Q: A lone arginine marks one end of this site, beside a run of tyrosines, glycines and alanines. What protein is it, and what are the starting sequences?

Target: MGKSSSRSAQYFFTGNYIADNDNNNIDAIGIGGRIYARGGDDHITLGSIAAKVYTGEGDDTVVGGAAYLEIEDTLGDLSIKGGAGYAEINKSESGHVSFSGAAGGISVAHSGDRGNLGFTGVAAYNSLNRKGLKGDINFKGAGGYNKLWHETDRGNLYFTGAGASNKIDRTWLTISVQKI

Starting binder: MSRLERLLDIAVKFLQLPVEYVEFFAKQAKKLEDDDYDEEELQEEADEFNDKFRDKFKKLMDQL

Folding the sequences together gives this model.
């Protein structure tokens, strides 16, 4: 169990890896498994076939690739750069989410109270869902099929991209609007 | 089956799934070359495929 404020590790990645609450620098190469980064500002480099990453609190960065990538994030900013066969990102608390890269399919869901959802990239199928109090969707990309759902009290949806089919919905929280 | 054999079987399946995913969308791209394609129908097909395939990835991840 490490105690440094910053830690580097590289190993053949299979099974579970549990980091500490310090800032970690993790290199995970192998078949795959689960990474629990916990607290701190963590940097995770992937070269695996399948990975599920629980980034935890703090400002976290995930780079690299997998055939299947799943990320669960809570509080703080999340930055993802790279590629996947399929990527799913779920953010449940405040902070910005930024995805940059390419995939076969991408699903990003941000349900935190505050923070933007940014996407710069290309995929055959893109699904972005922003639901909360305040935050923008900024989509700069291309896809065969794009599905954007933006349900916040405040924030804008910016779509600068291309797609063969685009389903874009901007809705407002009715209860919040009526009570003000 | 040994742990290594099980992990390699799972790994092969994870590598095969993205190929199947992209192959579906390559077939869908051919439909877009038709001058009067039905965009709403193609979108519904893509949404349904994506939902089912996403579940396949998640179930496979549970085995890992």
């Amino acid at each position: 169990m490490g105690k440094s404020s910053s830690r580097s590790a590289q190993y053949f990645f299979t099974g579970n890896y549990i980091a500490d609450n310090d800032n970690n620098n993790i290199d995970a190469i192998g078949i795959g498994g689960r990474i629990y980064a916990r607290g701190g500002d963590d940097h995770i480099t992937l070269g695996s076939i399948a990975a599920k990453v629980y980034t935890g609190e703090g400002d976290d960065t995930v780079v690299g690739g997998a055939a299947y990538l799943e990320i669960e994030d809570t509080l703080g900013d999340l930055s993802i750069k790279g590629g996947a066969g399929y990527a799913e990102i779920n953010k449940s608390e405040s902070g910005h989410v930024s995805f940059s890269g390419a995939a076969g399919g991408i699903s990003v869901a941000h349900s935190g109270d505050r923070g933007n959802l940014g996407f710069t990239g290309v995929a055959a199928y893109n699904s972005l869902n922003r639901k909360g109090l305040k935050g923008d969707i900024n989509f700069k990309g291309a896809g065969g099929y794009n599905k954007l759902w933006h349900e916040t009290d405040r924030g804008n949806l910016y779509f600068t991209g291309a797609g063969a089919s685009n389903k874009i919905d901007r809705t407002w929280l009715t209860i919040s609007v009526q009570k003000i | 089956m040994s742990r290594l054999e099980r992990l390699l079987d799972i790994a092969v399946k994870f590598l095969q799934l993205p190929v199947e995913y992209v192959e579906f969308f390559a077939k869908q791209a051919k439909k877009l070359e038709d001058d009067d394609y039905d965009e709403e129908e193609l979108q519904e097909e893509a949404d349904e495929f994506n939902d089912k395939f996403r579940d396949k990835f998640k179930k496979l991840m549970d085995q890992l």

A: The target is an autotransporter outer membrane beta-barrel domain-containing protein from Gammaproteobacteria, possibly just one domain of it. The binder is a 64-residue minibinder that lays two helices across the target's strands and loops. All structures and binding changes here are computed predictions, not measurements.

Q: The first trial puts methionine in place of the binder's Ala46, in the second helix. What happens?

A: Predicted affinity increases, making this the running best. Alanine touches the target's Tyr125 and Tyr145, whereas methionine keeps only Tyr145. Its flexible side chain may fit that ring better, though the gain could also come from shifts elsewhere, such as a new hydrogen bond from binder Glu39 to target Ser165.

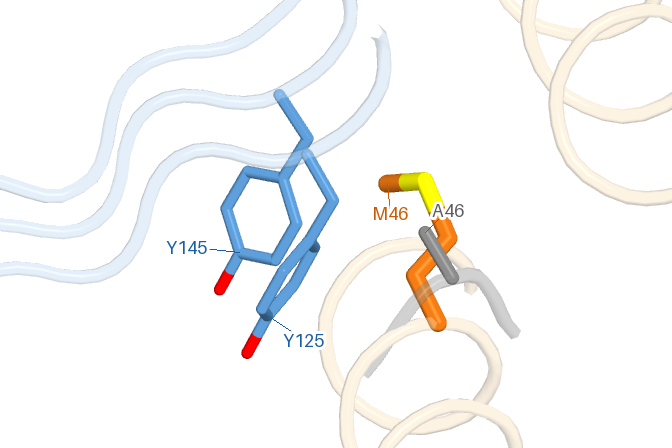
Methionine in place of Ala46 near target Tyr125 and Tyr145, with the old side chain gray, the new one orange and the target blue. Each close-up shows one of several predicted models, with close polar atoms joined by dashes; the text counts only contacts that most of the models share.

Q: What about glutamate in place of Pro18 and tyrosine in place of Val22, in the first helix, with tyrosine in place of Leu42 in the second?

A: Predicted affinity is higher, and all three carry forward. Glu18 gives up proline's contact with target Ala67 but hydrogen-bonds to the backbone of target Gly85. Where valine only grazes target Gly104, Tyr22 covers it and Gly85 and bonds to the Gly104 backbone. Tyr42 reaches target Ser165, while leucine has no lasting partner. Glycines leave backbone accessible to rings and polar groups, which may help, but no single substitution can take the credit.

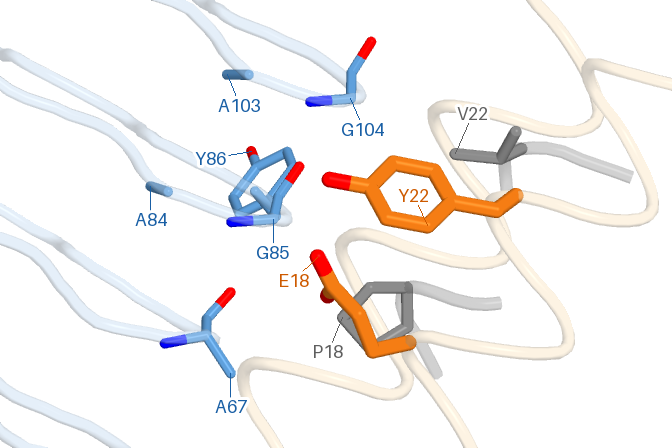
Glutamate in place of Pro18 and tyrosine in place of Val22, near target Ala67, Gly85 and Gly104.

Q: And asparagine in place of Gln43, in the second helix?

A: Predicted affinity holds steady, so the running best stands. The shorter amide still rests against target Tyr145 and hydrogen-bonds to target Ser165, apparently doing the same job.

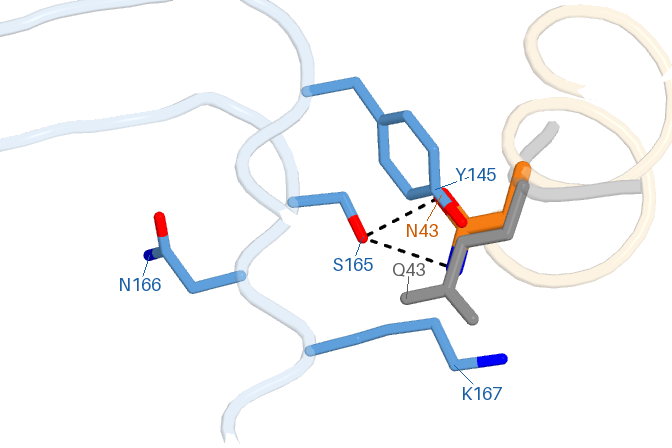
Asparagine in place of Gln43, near target Tyr145 and Ser165.

Q: Suppose the first helix takes methionine in place of Leu7 and tryptophan in place of Leu8, and the tail takes lysine in place of Leu64?

A: Predicted affinity decreases, and the set is dropped. Met7 sits more firmly against target Thr14 and Ile31, but Trp8 loosens leucine's hold on Ile31, and Lys64 leaves target Gly32 and Gly33. Lost nonpolar cover may outweigh a new salt bridge between binder Asp62 and target Arg34.

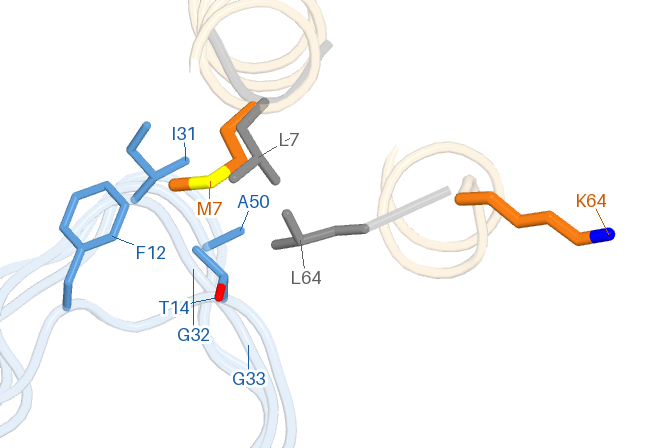
Methionine in place of Leu7 and lysine in place of Leu64, near target Thr14, Ile31, Gly32 and Gly33.

Q: How does isoleucine in place of Leu8 fare, with serine in place of Asp34 in the binder's connecting loop?

A: Predicted affinity is about the same, and neither is kept. Ile8 only brushes target Ile31, suggesting that leucine's closer contact matters little. Neither residue at binder position 34 engages the target.

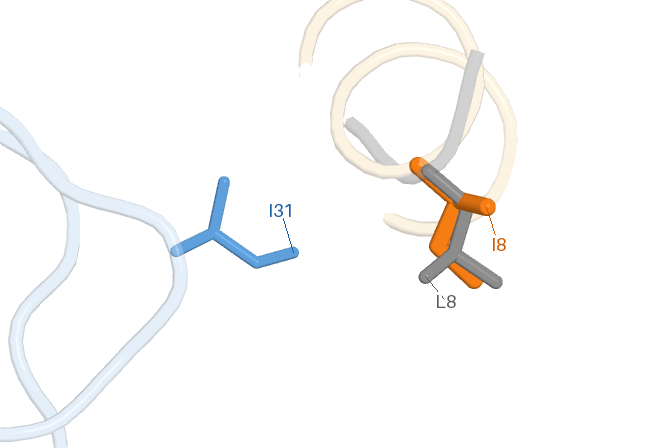
Isoleucine in place of Leu8, near target Ile31.

Q: What follows from leucine in place of Gln43 and tryptophan in place of Asp47, both in the second helix?

A: Predicted affinity is lower, so the running best stays. Both still touch target Tyr145, but Leu43 cannot hydrogen-bond to target Ser165. Trp47 loses aspartate's hydrogen bonds to target Tyr125 and Tyr145 and its salt bridge to target Lys147. This patch seems to need polar partners as well as cover.

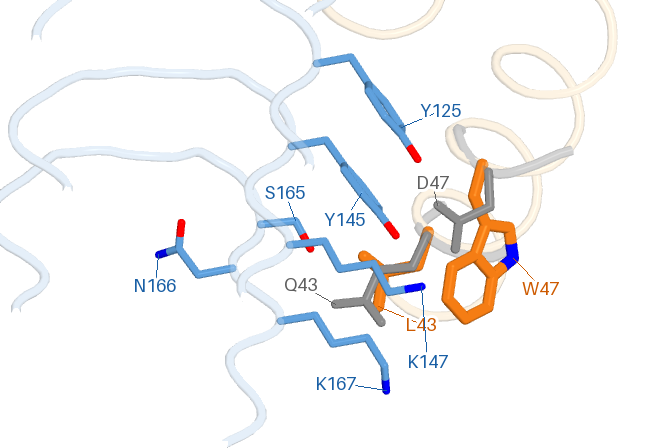
Leucine in place of Gln43 and tryptophan in place of Asp47, near target Tyr125, Tyr145, Lys147 and Ser165.

Q: Does glutamine in place of Lys13, in the first helix, make a difference?

A: Predicted affinity is essentially unchanged. Neither side chain has a stable contact with the target, and lysine stays.

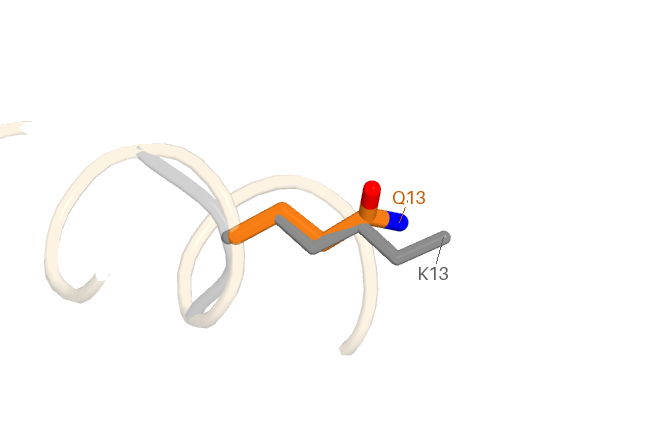
Glutamine in place of Lys13, with no target residue close enough to draw.

Q: What about tyrosine in place of Glu18 and leucine in place of Asn50, one in each helix?

A: Predicted affinity decreases sharply, and both are discarded. Tyr18 still touches target Gly85 but lacks glutamate's backbone hydrogen bond. Leu50 adds target Tyr86 to asparagine's contact with target Tyr125, yet offers their hydroxyls no polar partner. Binder Tyr22 also loses its backbone bond while binder Tyr21 gains others, so the contacts only partly explain so large a fall.

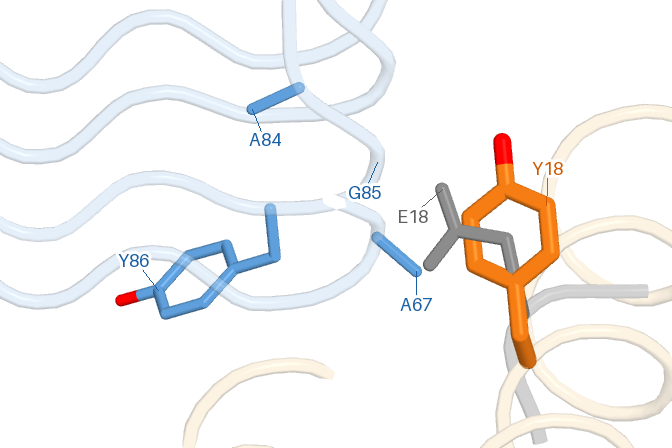
Tyrosine in place of Glu18, near target Ala67, Ala84, Gly85 and Tyr86.

Q: And glutamate in place of Lys52, in the second helix?

A: Predicted affinity hardly moves, and the running best is retained. Neither residue holds on to the target, which probably explains why reversing the charge is tolerated.

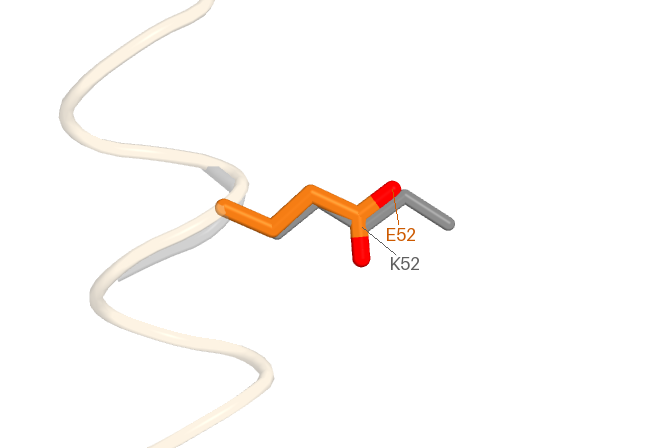
Glutamate in place of Lys52, with no target residue close enough to draw.

Q: The next trial has alanine in place of Val19 and asparagine in place of Phe25, both in the first helix. How does it compare?

A: Predicted affinity increases, and the pair joins the running best. Position 19 makes no lasting target contact either way. Asn25 keeps target Ala124 but loses phenylalanine's contacts with target Gly104 and Tyr125. Meanwhile, binder Tyr21 gains a hydrogen bond to the target's Gly105 backbone and binder Tyr42 meets target Tyr145, though binder Tyr22 and Asp47 each lose a hydrogen bond. These trades offer no clear explanation.

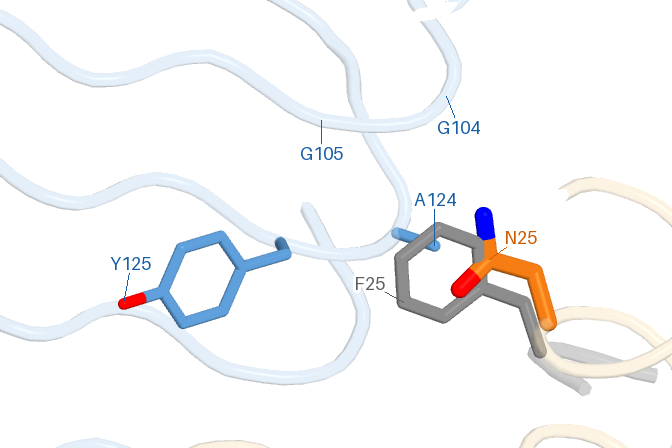
Asparagine in place of Phe25, near target Gly104, Ala124 and Tyr125.

Q: What if the second helix takes phenylalanine in place of Tyr42, isoleucine in place of Asp47 and aspartate in place of Asn50?

A: Predicted affinity is far lower, and none is kept. Phe42 retains target Ser165 but leaves target Tyr145. Ile47 touches Tyr145 without aspartate's hydrogen bond to it or the salt bridge to target Lys147. Asp50 gains hydrogen bonds to target Tyr86 and Tyr125, without rescuing the design. Losing Asp47 is again a plausible cause, though it is not isolated.

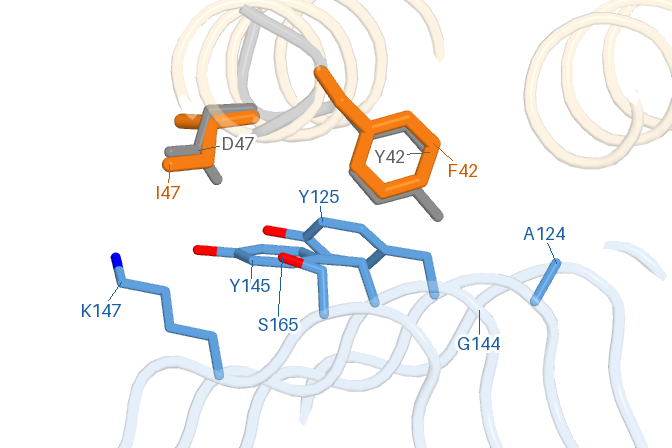
Phenylalanine in place of Tyr42 and isoleucine in place of Asp47, near target Tyr145, Lys147 and Ser165.

Q: What does restoring phenylalanine in place of Asn25 do?

A: Predicted affinity stays level, so asparagine remains. The ring regains target Gly104 and Tyr125, and the neighboring hydrogen bonds revert. With Ala19 present, either residue serves, so the earlier gain cannot be assigned to Asn25 alone.

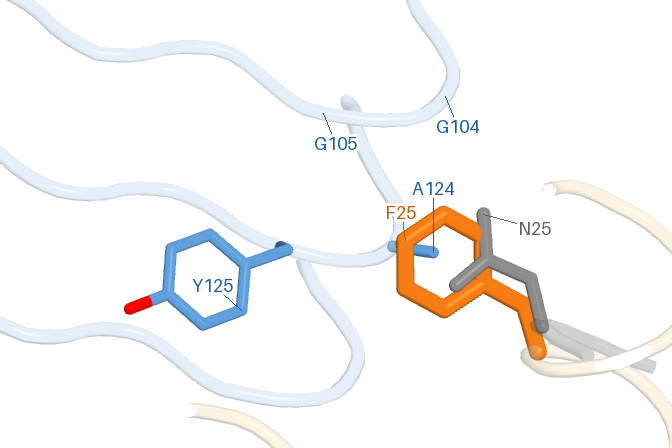
Phenylalanine in place of Asn25, near target Gly104, Ala124 and Tyr125.

Q: How about threonine in place of Leu32, in the first helix, and arginine in place of Asn50, in the second?

A: There is little change in predicted affinity, and neither carries forward. Threonine touches target Ala164 as leucine does. Arg50 keeps target Tyr125 and adds target Tyr86, while binder Tyr21 loses its contact with Tyr86 and its backbone hydrogen bond. Gains and losses may cancel.

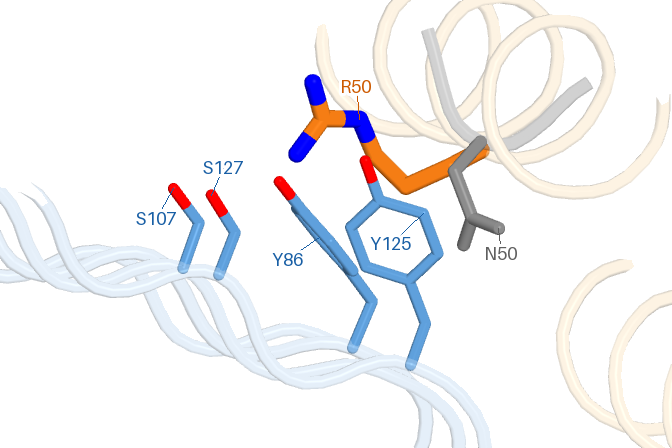
Arginine in place of Asn50, near target Tyr86 and Tyr125.

Q: And methionine in place of Tyr42, on its own?

A: Predicted affinity decreases, so tyrosine stays. Its ring lies against target Tyr145 and Ser165, whereas methionine finds no stable partner, and binder Met46 slips off target Tyr125. Like leucine earlier, methionine seems to lack the shape or reach to fill this spot.

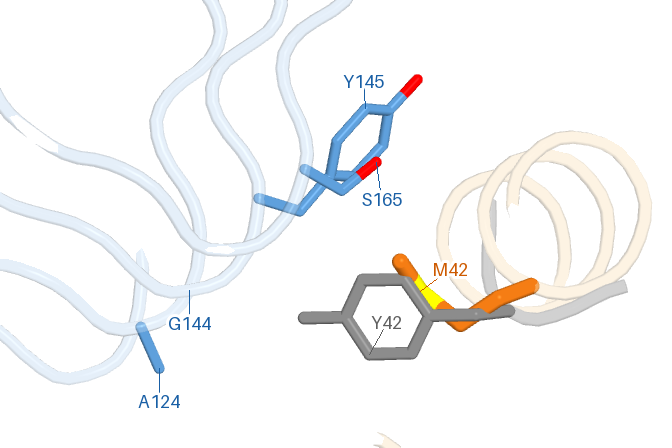
Methionine in place of Tyr42, near target Tyr145 and Ser165.

Q: What comes of phenylalanine in place of Met61, near the end of the second helix?

A: Predicted affinity is comparable, leaving the running best as it is. Both side chains nestle among the target's Gly33, Arg34, Ala51, Lys52 and Tyr68. Phenylalanine adds target Ala50, perhaps offsetting the loss of a backbone hydrogen bond to Arg34.

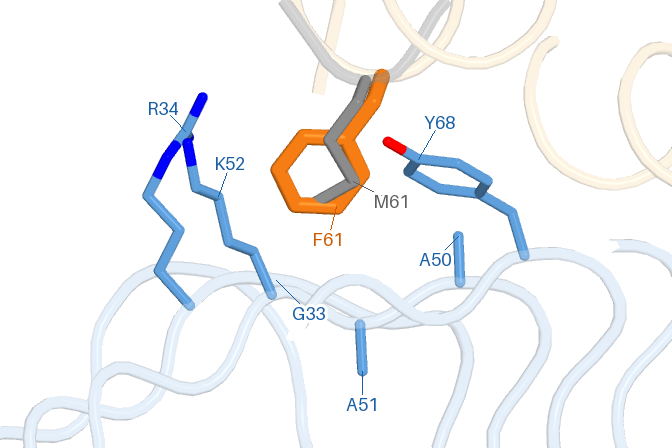
Phenylalanine in place of Met61, near target Gly33, Arg34, Ala50, Ala51, Lys52 and Tyr68.

Q: And phenylalanine in place of Met46, together with glutamine in place of Met61?

A: This pair has lower predicted affinity and is dropped. Phe46 keeps target Tyr125 and Tyr145 and adds target Ala124. Gln61 hydrogen-bonds at target Gly33 and Arg34 but no longer packs against them or target Ala51. That pocket may prefer nonpolar bulk, although Phe46 could also be responsible.

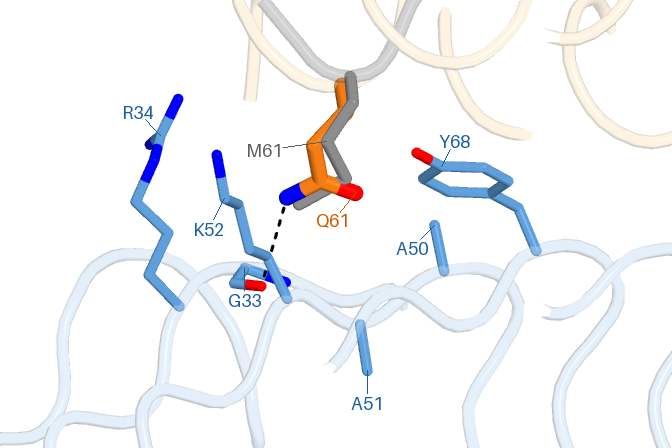
Glutamine in place of Met61, near target Gly33, Arg34, Ala51, Lys52 and Tyr68.

Q: What about isoleucine in place of Leu8, this time alone?

A: Predicted affinity is much the same, and leucine stays. Both now just skim target Ile31, consistent with a peripheral position.

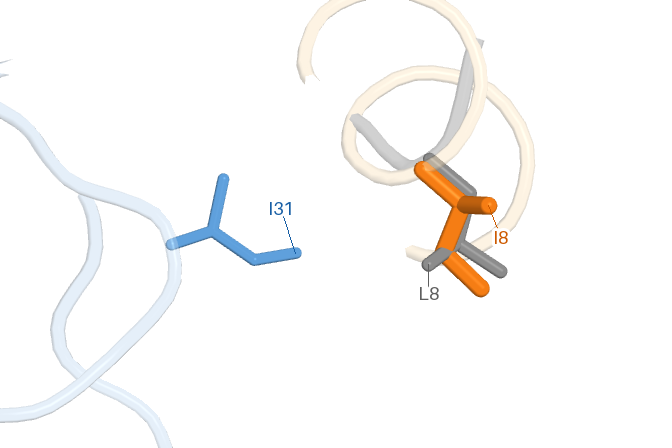
Isoleucine in place of Leu8, beside target Ile31.

Q: Which design is best overall?

A: It is the running best, with Glu18, Ala19, Tyr22, Asn25, Tyr42 and Met46. Its predicted affinity is far higher than the starting binder's, and its interface is modelled with confidence.

Final binder: MSRLERLLDIAVKFLQLEAEYYEFNAKQAKKLEDDDYDEEEYQEEMDEFNDKFRDKFKKLMDQL

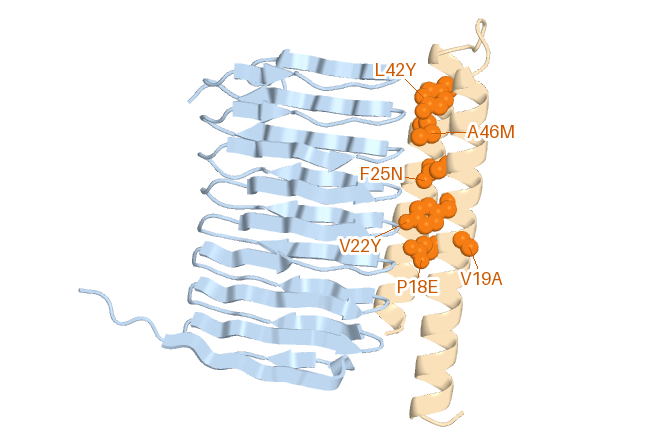
The final complex, with the target pale blue, the binder pale orange and side chains that differ from the start as orange spheres.

Q: What does this target want from a binder?

A: Around the target's Tyr125, Tyr145, Lys147 and Ser165, the predictions favor packing mixed with polar partners: on the binder, tyrosine at 42, an amide at 43, methionine at 46 and aspartate at 47. The target's glycine-rich loops suit the binder's Glu18, Tyr21 and Tyr22, which cover or hydrogen-bond to exposed backbone. The pocket by target Arg34 accepts methionine or phenylalanine at binder position 61.

The binder's Phe14, Leu15 and Phe57 add nonpolar packing, and its Arg54 and Lys58 pair with the target's acidic Glu70 and Glu88 patch, though none of these is varied. Binder positions 13, 25 and 52 tolerate the alternatives tried.

The predictions disfavor methionine at binder position 42. With less certainty, because the substitutions come in groups, they also disfavor nonpolar residues at 43 and 47, tyrosine at 18, leucine or aspartate at 50, glutamine at 61 and lysine at 64.